User: The target is a DUF1722 domain-containing protein from Pseudomonas.

Target sequence: MPHSPAKPKIAISAWQQLCQEGLTRRGLTDFHSRYKYLLMAHNPQQYKVLGNLLGNMGDTDPKELGARYFSELMAALKKCATRGTHANVLQHLSGYLKQAISRVDKQEVQHVISQYRQGFVPLVVPLTLLRHHFNQHPDPYIAQQVYLQPHPENLSLRNAIQ

Starting minibinder: RRRSAREVVERLGARVGLPPENQEFILEAARGPPGRQLFQHAVNIYNADPDEEEPDEADIEHALDGLWDFLLVVAARRPDLRPRAQAAFRALSR

Co-folded model of the target and the binder:
């Protein structure tokens, strides 16, 4: 019988695929872009550290930099996200809708995020509302965000907040 | 009232002491396809509530994160601009 739940398998599989394709500066930055909000929810301090690592890489070999990046990313994702860090991520994601949806819809989004922050609704409620609006107003950058993808492991991580 | 991209960059730059040459670079780089959507997102975030005279602190920080992400993308995808993008990134990160 398995004795521990699988840790973030999606991130490991995505990283292995990236390495098989040949690790480049573009590939590493694109990977970071897909995981930035998940990282921001789990470890906002490391979100800044890892972004700075990529932004200041200079002439560092992407393979060497990537090994550091992934090691620190996996360590950062072990920290449980909190209600507060999730609420901050939801607030950031809602900013991408401000020019696309009506004033009434913006007010509803803000209200639901506030309800989540105060503990009145579970995380799935504001997440579902945001996904609804992004489905009606597609954005390529948002579409790639792992944080918004409905996956059992991601849902488990989000629901670990008590 | 919605502020122009130049005004937004100037206001964000003044907030963090970003040199004028880095501000002009951001505006120049934003005219090209890689990262333009991220740049526009940052501008839109800053303009989130046009009825307020100033955006709130959370919107300012979110817009700055957007410019930060924009510069990462430019540095990664535009080798001809990489040194200038990294210089602007370092200046913005202070």
């Amino acid at each position: 019988m398995p004795h521990s739940p699988a840790k973030p398998k999606i991130a490991i599989s995505a990283w292995q695929q990236l390495c098989q394709e040949g690790l480049t500066r573009r590939g590493l930055t694109d990977f970071h872009s897909r995981y930035k909000y998940l990282l921001m929810a789990h470890n906002p301090q490391q979100y800044k550290v890892l972004g700075n690592l990529l932004g200041n890489m200079g002439d560092t070999d992407p393979k060497e930099l990537g090994a550091r990046y992934f090691s620190e990313l996996m360590a950062a994702l072990k920290k449980c996200a909190t209600r507060g860090t999730h609420a901050n991520v939801l607030q950031h994601l809602s900013g991408y809708l401000k020019q696309a949806i009506s004033r009434v819809d913006k007010q509803e989004v803000q209200h639901v995020i506030s309800q989540y922050r105060q503990g009145f609704v579970p995380l799935v409620v504001p997440l579902t509302l945001l996904r609804h609006h992004f489905n009606q107003h597609p954005d390529p950058y948002i579409a790639q965000q792992v944080y918004l993808q409905p996956h059992p492991e991601n849902l488990s991580l989000r629901n670990a907040i008590q | 009232r919605r502020r122009s991209a130049r005004e937004v960059v100037e206001r964000l730059g003044a907030r963090v002491g970003l040199p004028p040459e880095n501000q002009e670079f951001i505006l120049e780089a934003a005219r090209g396809p890689p990262g333009r959507q991220l740049f526009q997102h940052a501008v839109n975030i800053y303009n989130a509530d046009p009825d307020e005279e100033e955006p709130d602190e959370a919107d300012i920080e979110h817009a700055l994160d957007g410019l930060w992400d924009f510069l990462l993308v430019v540095a990664a995808r535009r080798p001809d601009l990489r040194p200038r993008a990294q210089a602007a990134f370092r200046a913005l990160s202070r």

Advisor: All structures and binding outcomes here are computational predictions, and none has been measured.

User: What is your verdict on the binder mutant combining Asp69 to Leu and Arg82 to Tyr?

Advisor: Unfavourable; predicted binding falls sharply. Asp69, in helix 4, forms a salt bridge with target Lys36, whereas leucine only rests against target Ser33 and Tyr141. Tyr82 replaces a like-charge encounter with target Arg25 by a hydrogen bond to the target's Gly58 backbone. The lost bridge is the likelier cause, though neither substitution is tested alone.

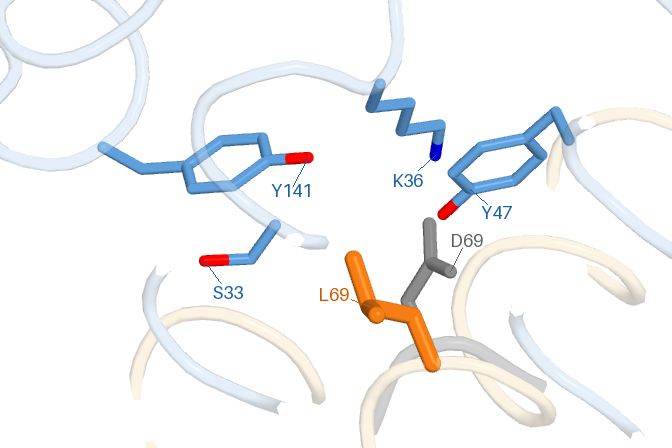
Asp69 to Leu near target Lys36 and Tyr141, with the old side chain gray, the new one orange and target residues blue. In every panel, a dashed line is a polar contact in that particular model; the discussion ignores those that don't recur across predictions.

User: Would dropping Leu38 to Tyr with Ile45 to Ser mean missing a better binder?

Advisor: No, predicted binding declines. In helix 3, Tyr38 keeps leucine's contact with target Tyr141 and adds a hydrogen bond to target Gln144, while position 45 only grazes the target either way. However, binder His41 switches its hydrogen bond from target Asp139 to Tyr96, so the pair may unsettle this helix.

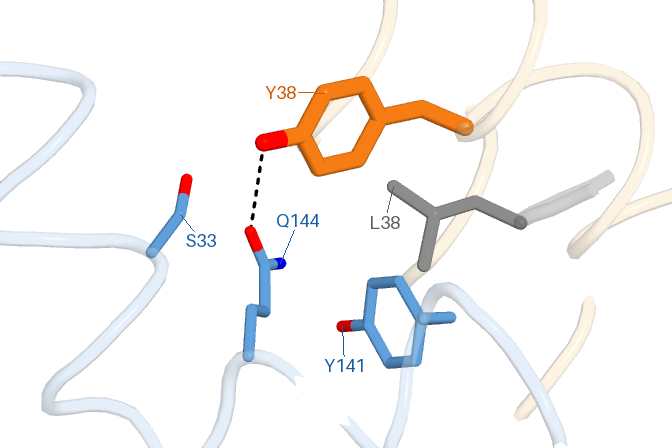
Leu38 to Tyr beside target Tyr141 and Gln144.

User: Is the effect of His62 to Thr on affinity positive, negative or null?

Advisor: Positive in the predictions, making it the best design so far. Histidine hydrogen-bonds to the backbone of target His92; threonine gives that up but packs against both His92 and target Tyr96. Binder Asp56 also gains a salt bridge with target Lys98. The smaller side chain may let helix 4 settle closer.

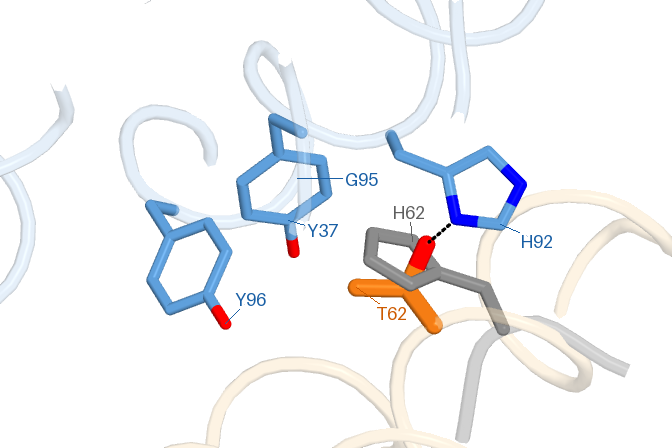
His62 to Thr beside target His92 and Tyr96.

User: Is Ala48 to Val worth synthesizing for tighter binding?

Advisor: Probably not; predicted binding matches the Thr62 design, so alanine stays. Both side chains lie against target Lys98, and the extra bulk finds no new partner.

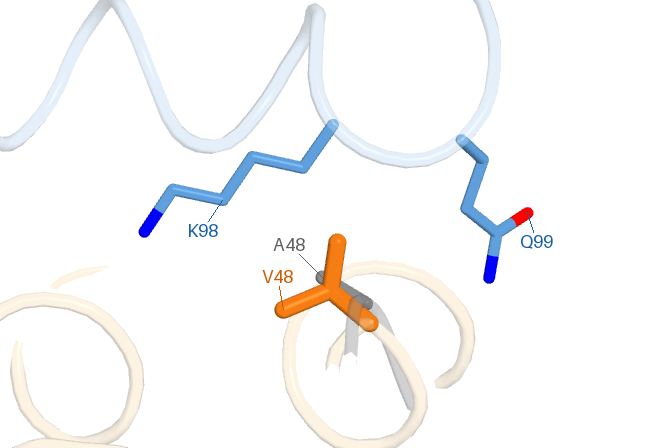
Ala48 to Val near target Lys98 and Gln99.

User: Should Asp59 to Thr strengthen or weaken binding?

Advisor: It is predicted to weaken it greatly. Asp59 packs against target Lys98 and pairs with its charge, while neutral threonine makes no lasting contact. Binder residues 44 and 47 also lose backbone hydrogen bonds to target Gln99, suggesting that the salt bridge anchors its surroundings.

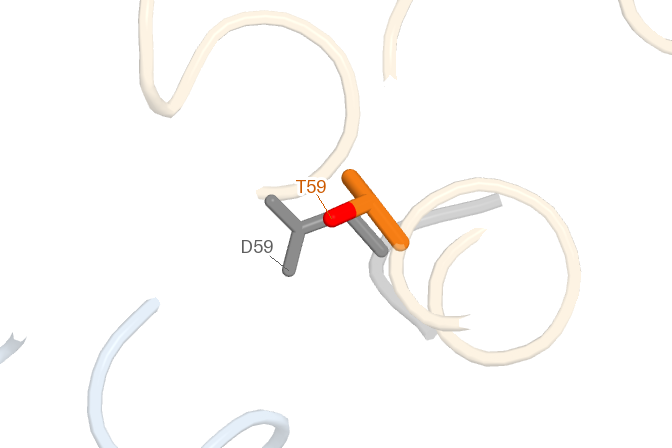
Asp59 to Thr, with the old binder overlaid on the new pose and no target residue near enough to draw.

User: True or false: combining Asp49 to Glu, Glu61 to His and Gln86 to Ile changes binding very little.

Advisor: False; predicted binding deteriorates badly. Asp49, in a loop, forms a salt bridge with target Lys106, while Glu61 and Gln86 only brush the target. The mutant cannot be placed reliably, so its contacts are unknown and no single substitution can be blamed.

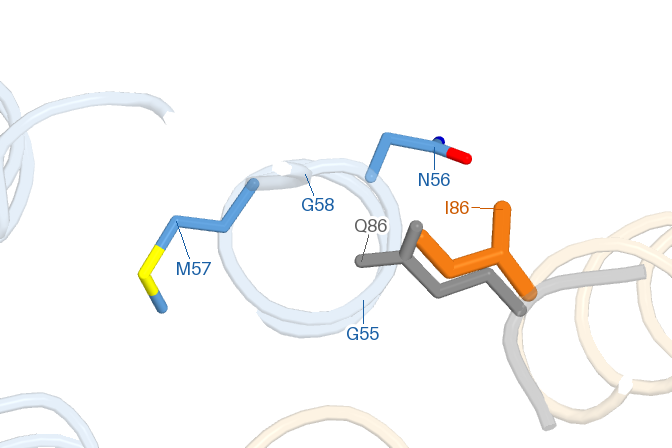
Gln86 to Ile near target Gly55 through Gly58.

User: How would you judge Gln86 to Arg?

Advisor: Neutral; predicted binding is flat, so glutamine stays. Arginine reaches from helix 5 to pack on target Gly58, which glutamine only skims, but it approaches the positive target Arg25. The two effects may cancel.

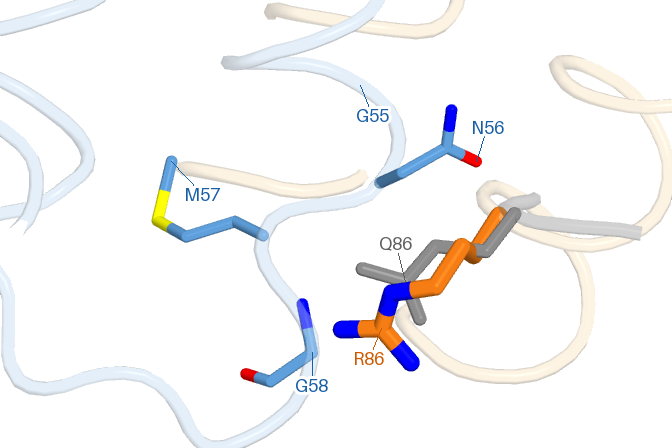
Gln86 to Arg near target Gly55 through Gly58.

User: I'm tempted to skip Asp65 to Asn with Leu72 to Lys. Would I miss a better binder?

Advisor: No, it is expected to bind far worse, and no dependable pose emerges. Asp65 sits loosely near target Lys36, and Leu72 packs on target Leu54. Removing an acid near a lysine or putting charge into a hydrophobic contact could each be costly.

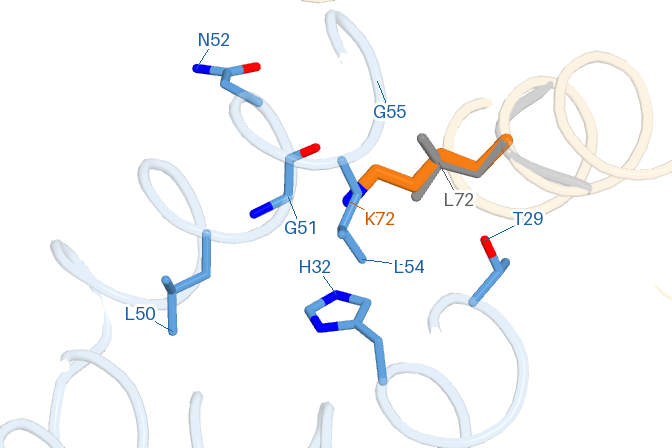
Leu72 to Lys, overlaid on the earlier design's pose, near target Gly51, Leu54 and Gly55.

User: What is the combined effect of Asn44 to Asp, Ala58 to Ile and Ala75 to Ile?

Advisor: Positive for predicted affinity, and all three carry forward in the best design so far. Asp44 keeps asparagine's contacts with target Gln99. Ile58 extends alanine's packing from target Gln91 to His92, and Ile75 reaches target Gly55, where alanine had no stable contact. Fuller packing along helix 4 may explain the gain, but the contributions are not separated.

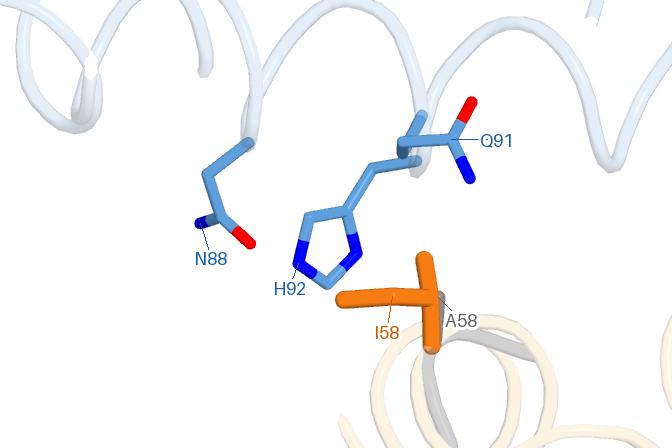
Ala58 to Ile beside target Gln91 and His92.

User: Is Ile75 to Asn worth making?

Advisor: Probably not; predicted binding looks unchanged, so isoleucine stays. Asparagine only grazes target Leu54 and Gly55, suggesting that isoleucine's packing on Gly55 contributes little.

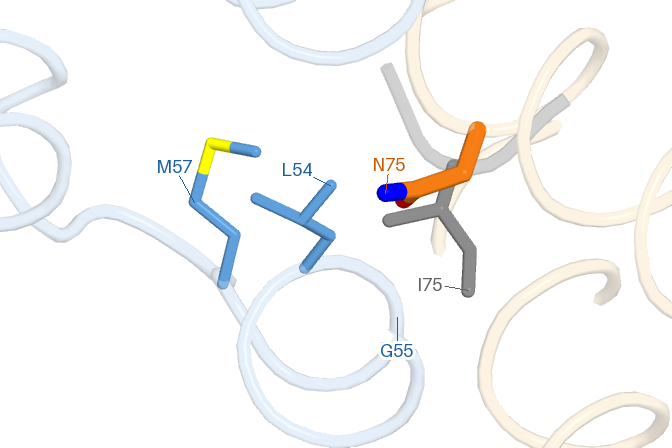
Ile75 to Asn near target Leu54 and Gly55.

User: Is His41 to Gln predicted to strengthen or weaken binding?

Advisor: Neither; predicted binding holds, and histidine stays. Glutamine loses the packing on target Tyr141 but still lies against target Tyr96 and hydrogen-bonds to target Asp139. Either polar side chain seems able to do this job.

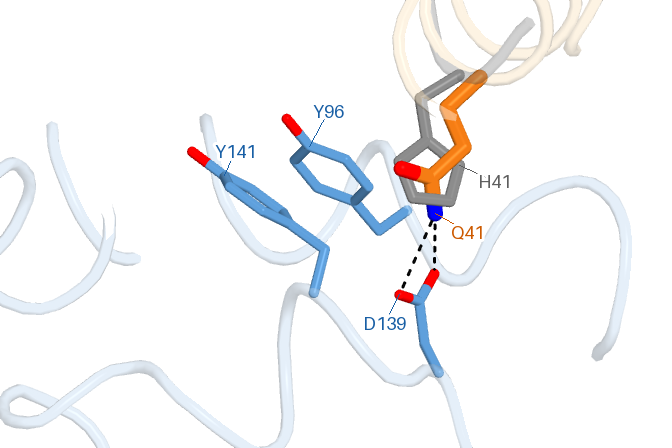
His41 to Gln among target Tyr96, Asp139 and Tyr141.

User: True or false: Asp44 to Tyr with Thr62 to Asn makes little difference.

Advisor: False; predicted binding improves, and this becomes the best design so far. Tyr44 still packs on target Gln99 but loses its backbone hydrogen bond there, while binder Ala48 gains one. Asn62 keeps threonine's packing on target His92 and Tyr96, and its hydrogen bond now goes to the His92 backbone. Either substitution could be responsible.

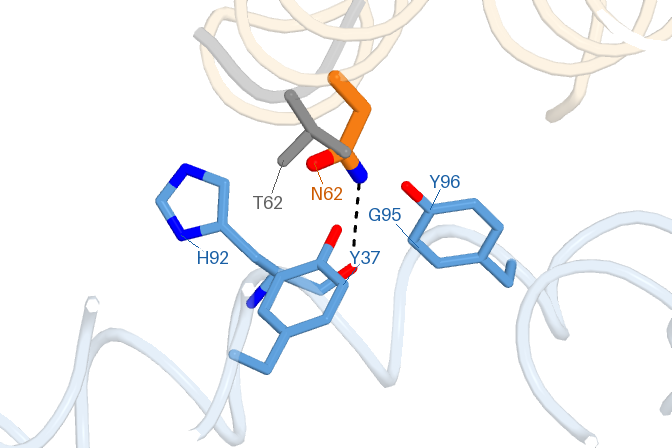
Thr62 to Asn beside target His92 and Tyr96.

User: What verdict would you give Leu38 to Phe with Glu61 to Gln?

Advisor: Unfavourable; predicted binding goes down. Phenylalanine meets target Tyr141 as leucine does, but Gln61 loses glutamate's hydrogen bond to target His92. That loss may matter, although both mutants with an aromatic residue at 38 fare worse, so bulk there is also suspect.

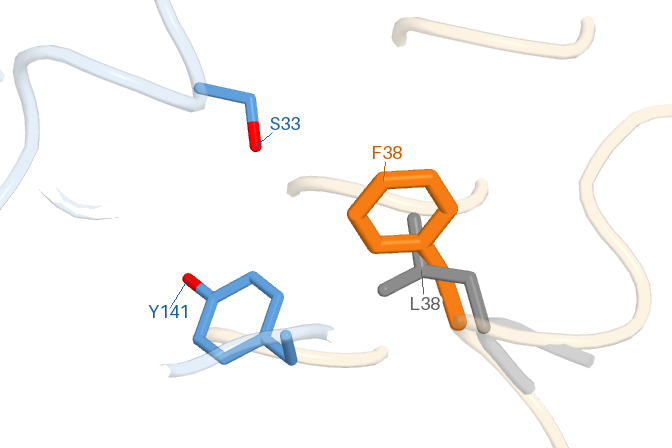
Leu38 to Phe near target Ser33 and Tyr141.

User: Would I lose a better binder by dropping the mutant with Asp65 to Gln, Asp69 to Trp and Arg77 to Trp?

Advisor: No, its predicted binding is weaker. Both aspartates now form salt bridges with target Lys36, and the mutant has just a hydrogen bond from Gln65 in their place. Trp69 packs on target His32 and Ser33 and keeps a hydrogen bond to target Tyr47, but loses the one to Tyr141. Trp77 removes a like-charge pairing with target Arg26, which apparently cannot compensate.

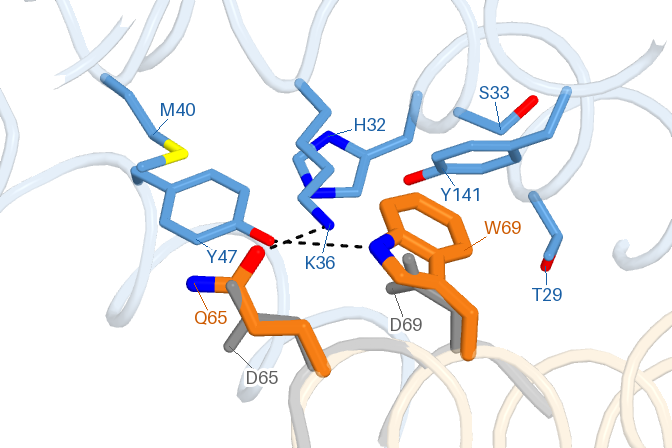
Asp69 to Trp and Asp65 to Gln near target Lys36, Tyr47 and Tyr141.

User: Is Tyr44 to Gln with Ser93 to Gly positive, negative or null?

Advisor: Null for predicted affinity, so neither is kept. Gln44 swaps packing on target Gln99 for a hydrogen bond, and Gly93 loses only a glancing contact with target Asn52. Tyrosine thus seems dispensable, hinting that Asn62 drives the earlier gain.

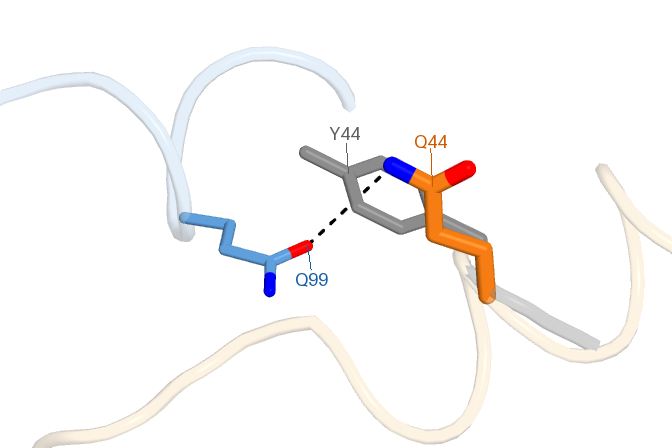
Tyr44 to Gln beside target Gln99.

User: Does Arg90 to Met merit synthesis?

Advisor: Probably not; expected binding is about the same, and arginine stays. Methionine cannot replace its hydrogen bond to target Asn56, so that helix 5 contact appears to matter little.

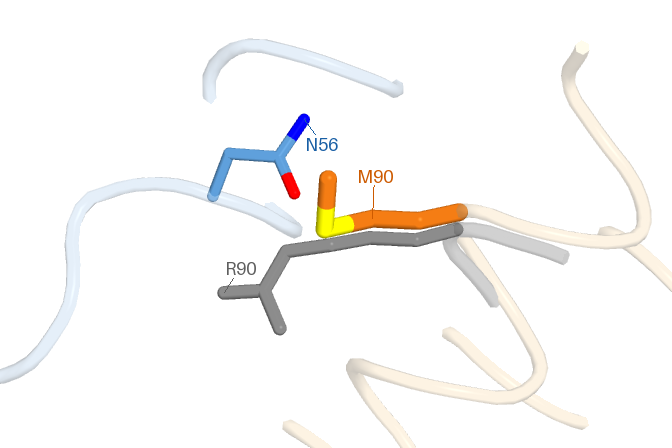
Arg90 to Met near target Asn56.

User: Would Asn62 to Gln with Asp69 to Gly strengthen or weaken binding?

Advisor: The prediction is a large weakening. Gln62 keeps asparagine's contacts and adds hydrogen bonds to target Tyr37 and Tyr96. Gly69, however, gives up the salt bridge to target Lys36 and the hydrogen bonds to target Tyr47 and Tyr141, and glycine can destabilize a helix. Position 69 is the likelier cause, since every mutant replacing its aspartate fares worse, though always alongside other substitutions.

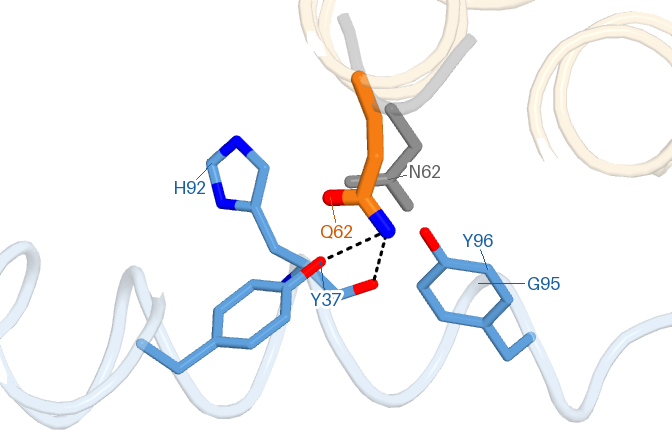
Asn62 to Gln among target Tyr37, His92 and Tyr96.

User: Which design is best overall?

Advisor: The one carrying Tyr44, Ile58, Asn62 and Ile75, which is predicted to bind far better than the start, with a confidently modelled interface.

Its sequence: RRRSAREVVERLGARVGLPPENQEFILEAARGPPGRQLFQHAVYIYNADPDEEEPDEIDIENALDGLWDFLLVVIARRPDLRPRAQAAFRALSR

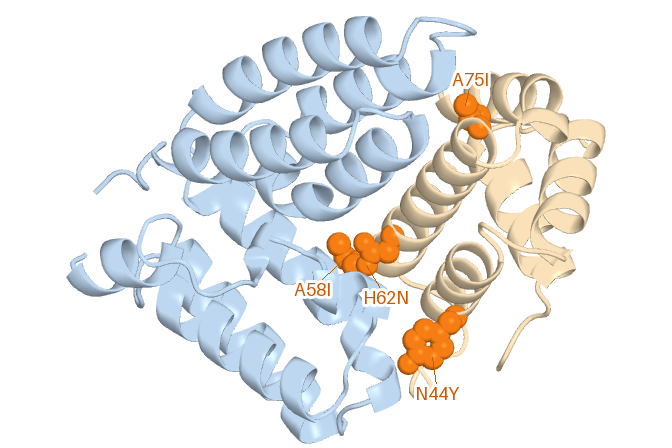
The final complex, with the target pale blue, the binder pale orange and side chains that differ from the start as orange spheres.

User: What does this target want from a binder?

Advisor: The predictions favor acidic side chains facing its lysines. The clearest case is binder Asp59 against target Lys98, followed by Asp69 and, less certainly, Asp65 against target Lys36. Near target His92 and Tyr96, they favor a compact polar residue at binder position 62, asparagine or threonine, over histidine. Binder Ile58 and Leu72 supply hydrophobic packing, and position 41 suits a hydrogen-bond donor for target Asp139.

Binder positions 44, 48, 75 and 90 tolerate the alternatives tried. The predictions argue against neutralizing the key aspartates, even when new contacts appear. On evidence from combined substitutions only, they also discourage an aromatic residue at 38, lysine at 72 and replacing Glu61.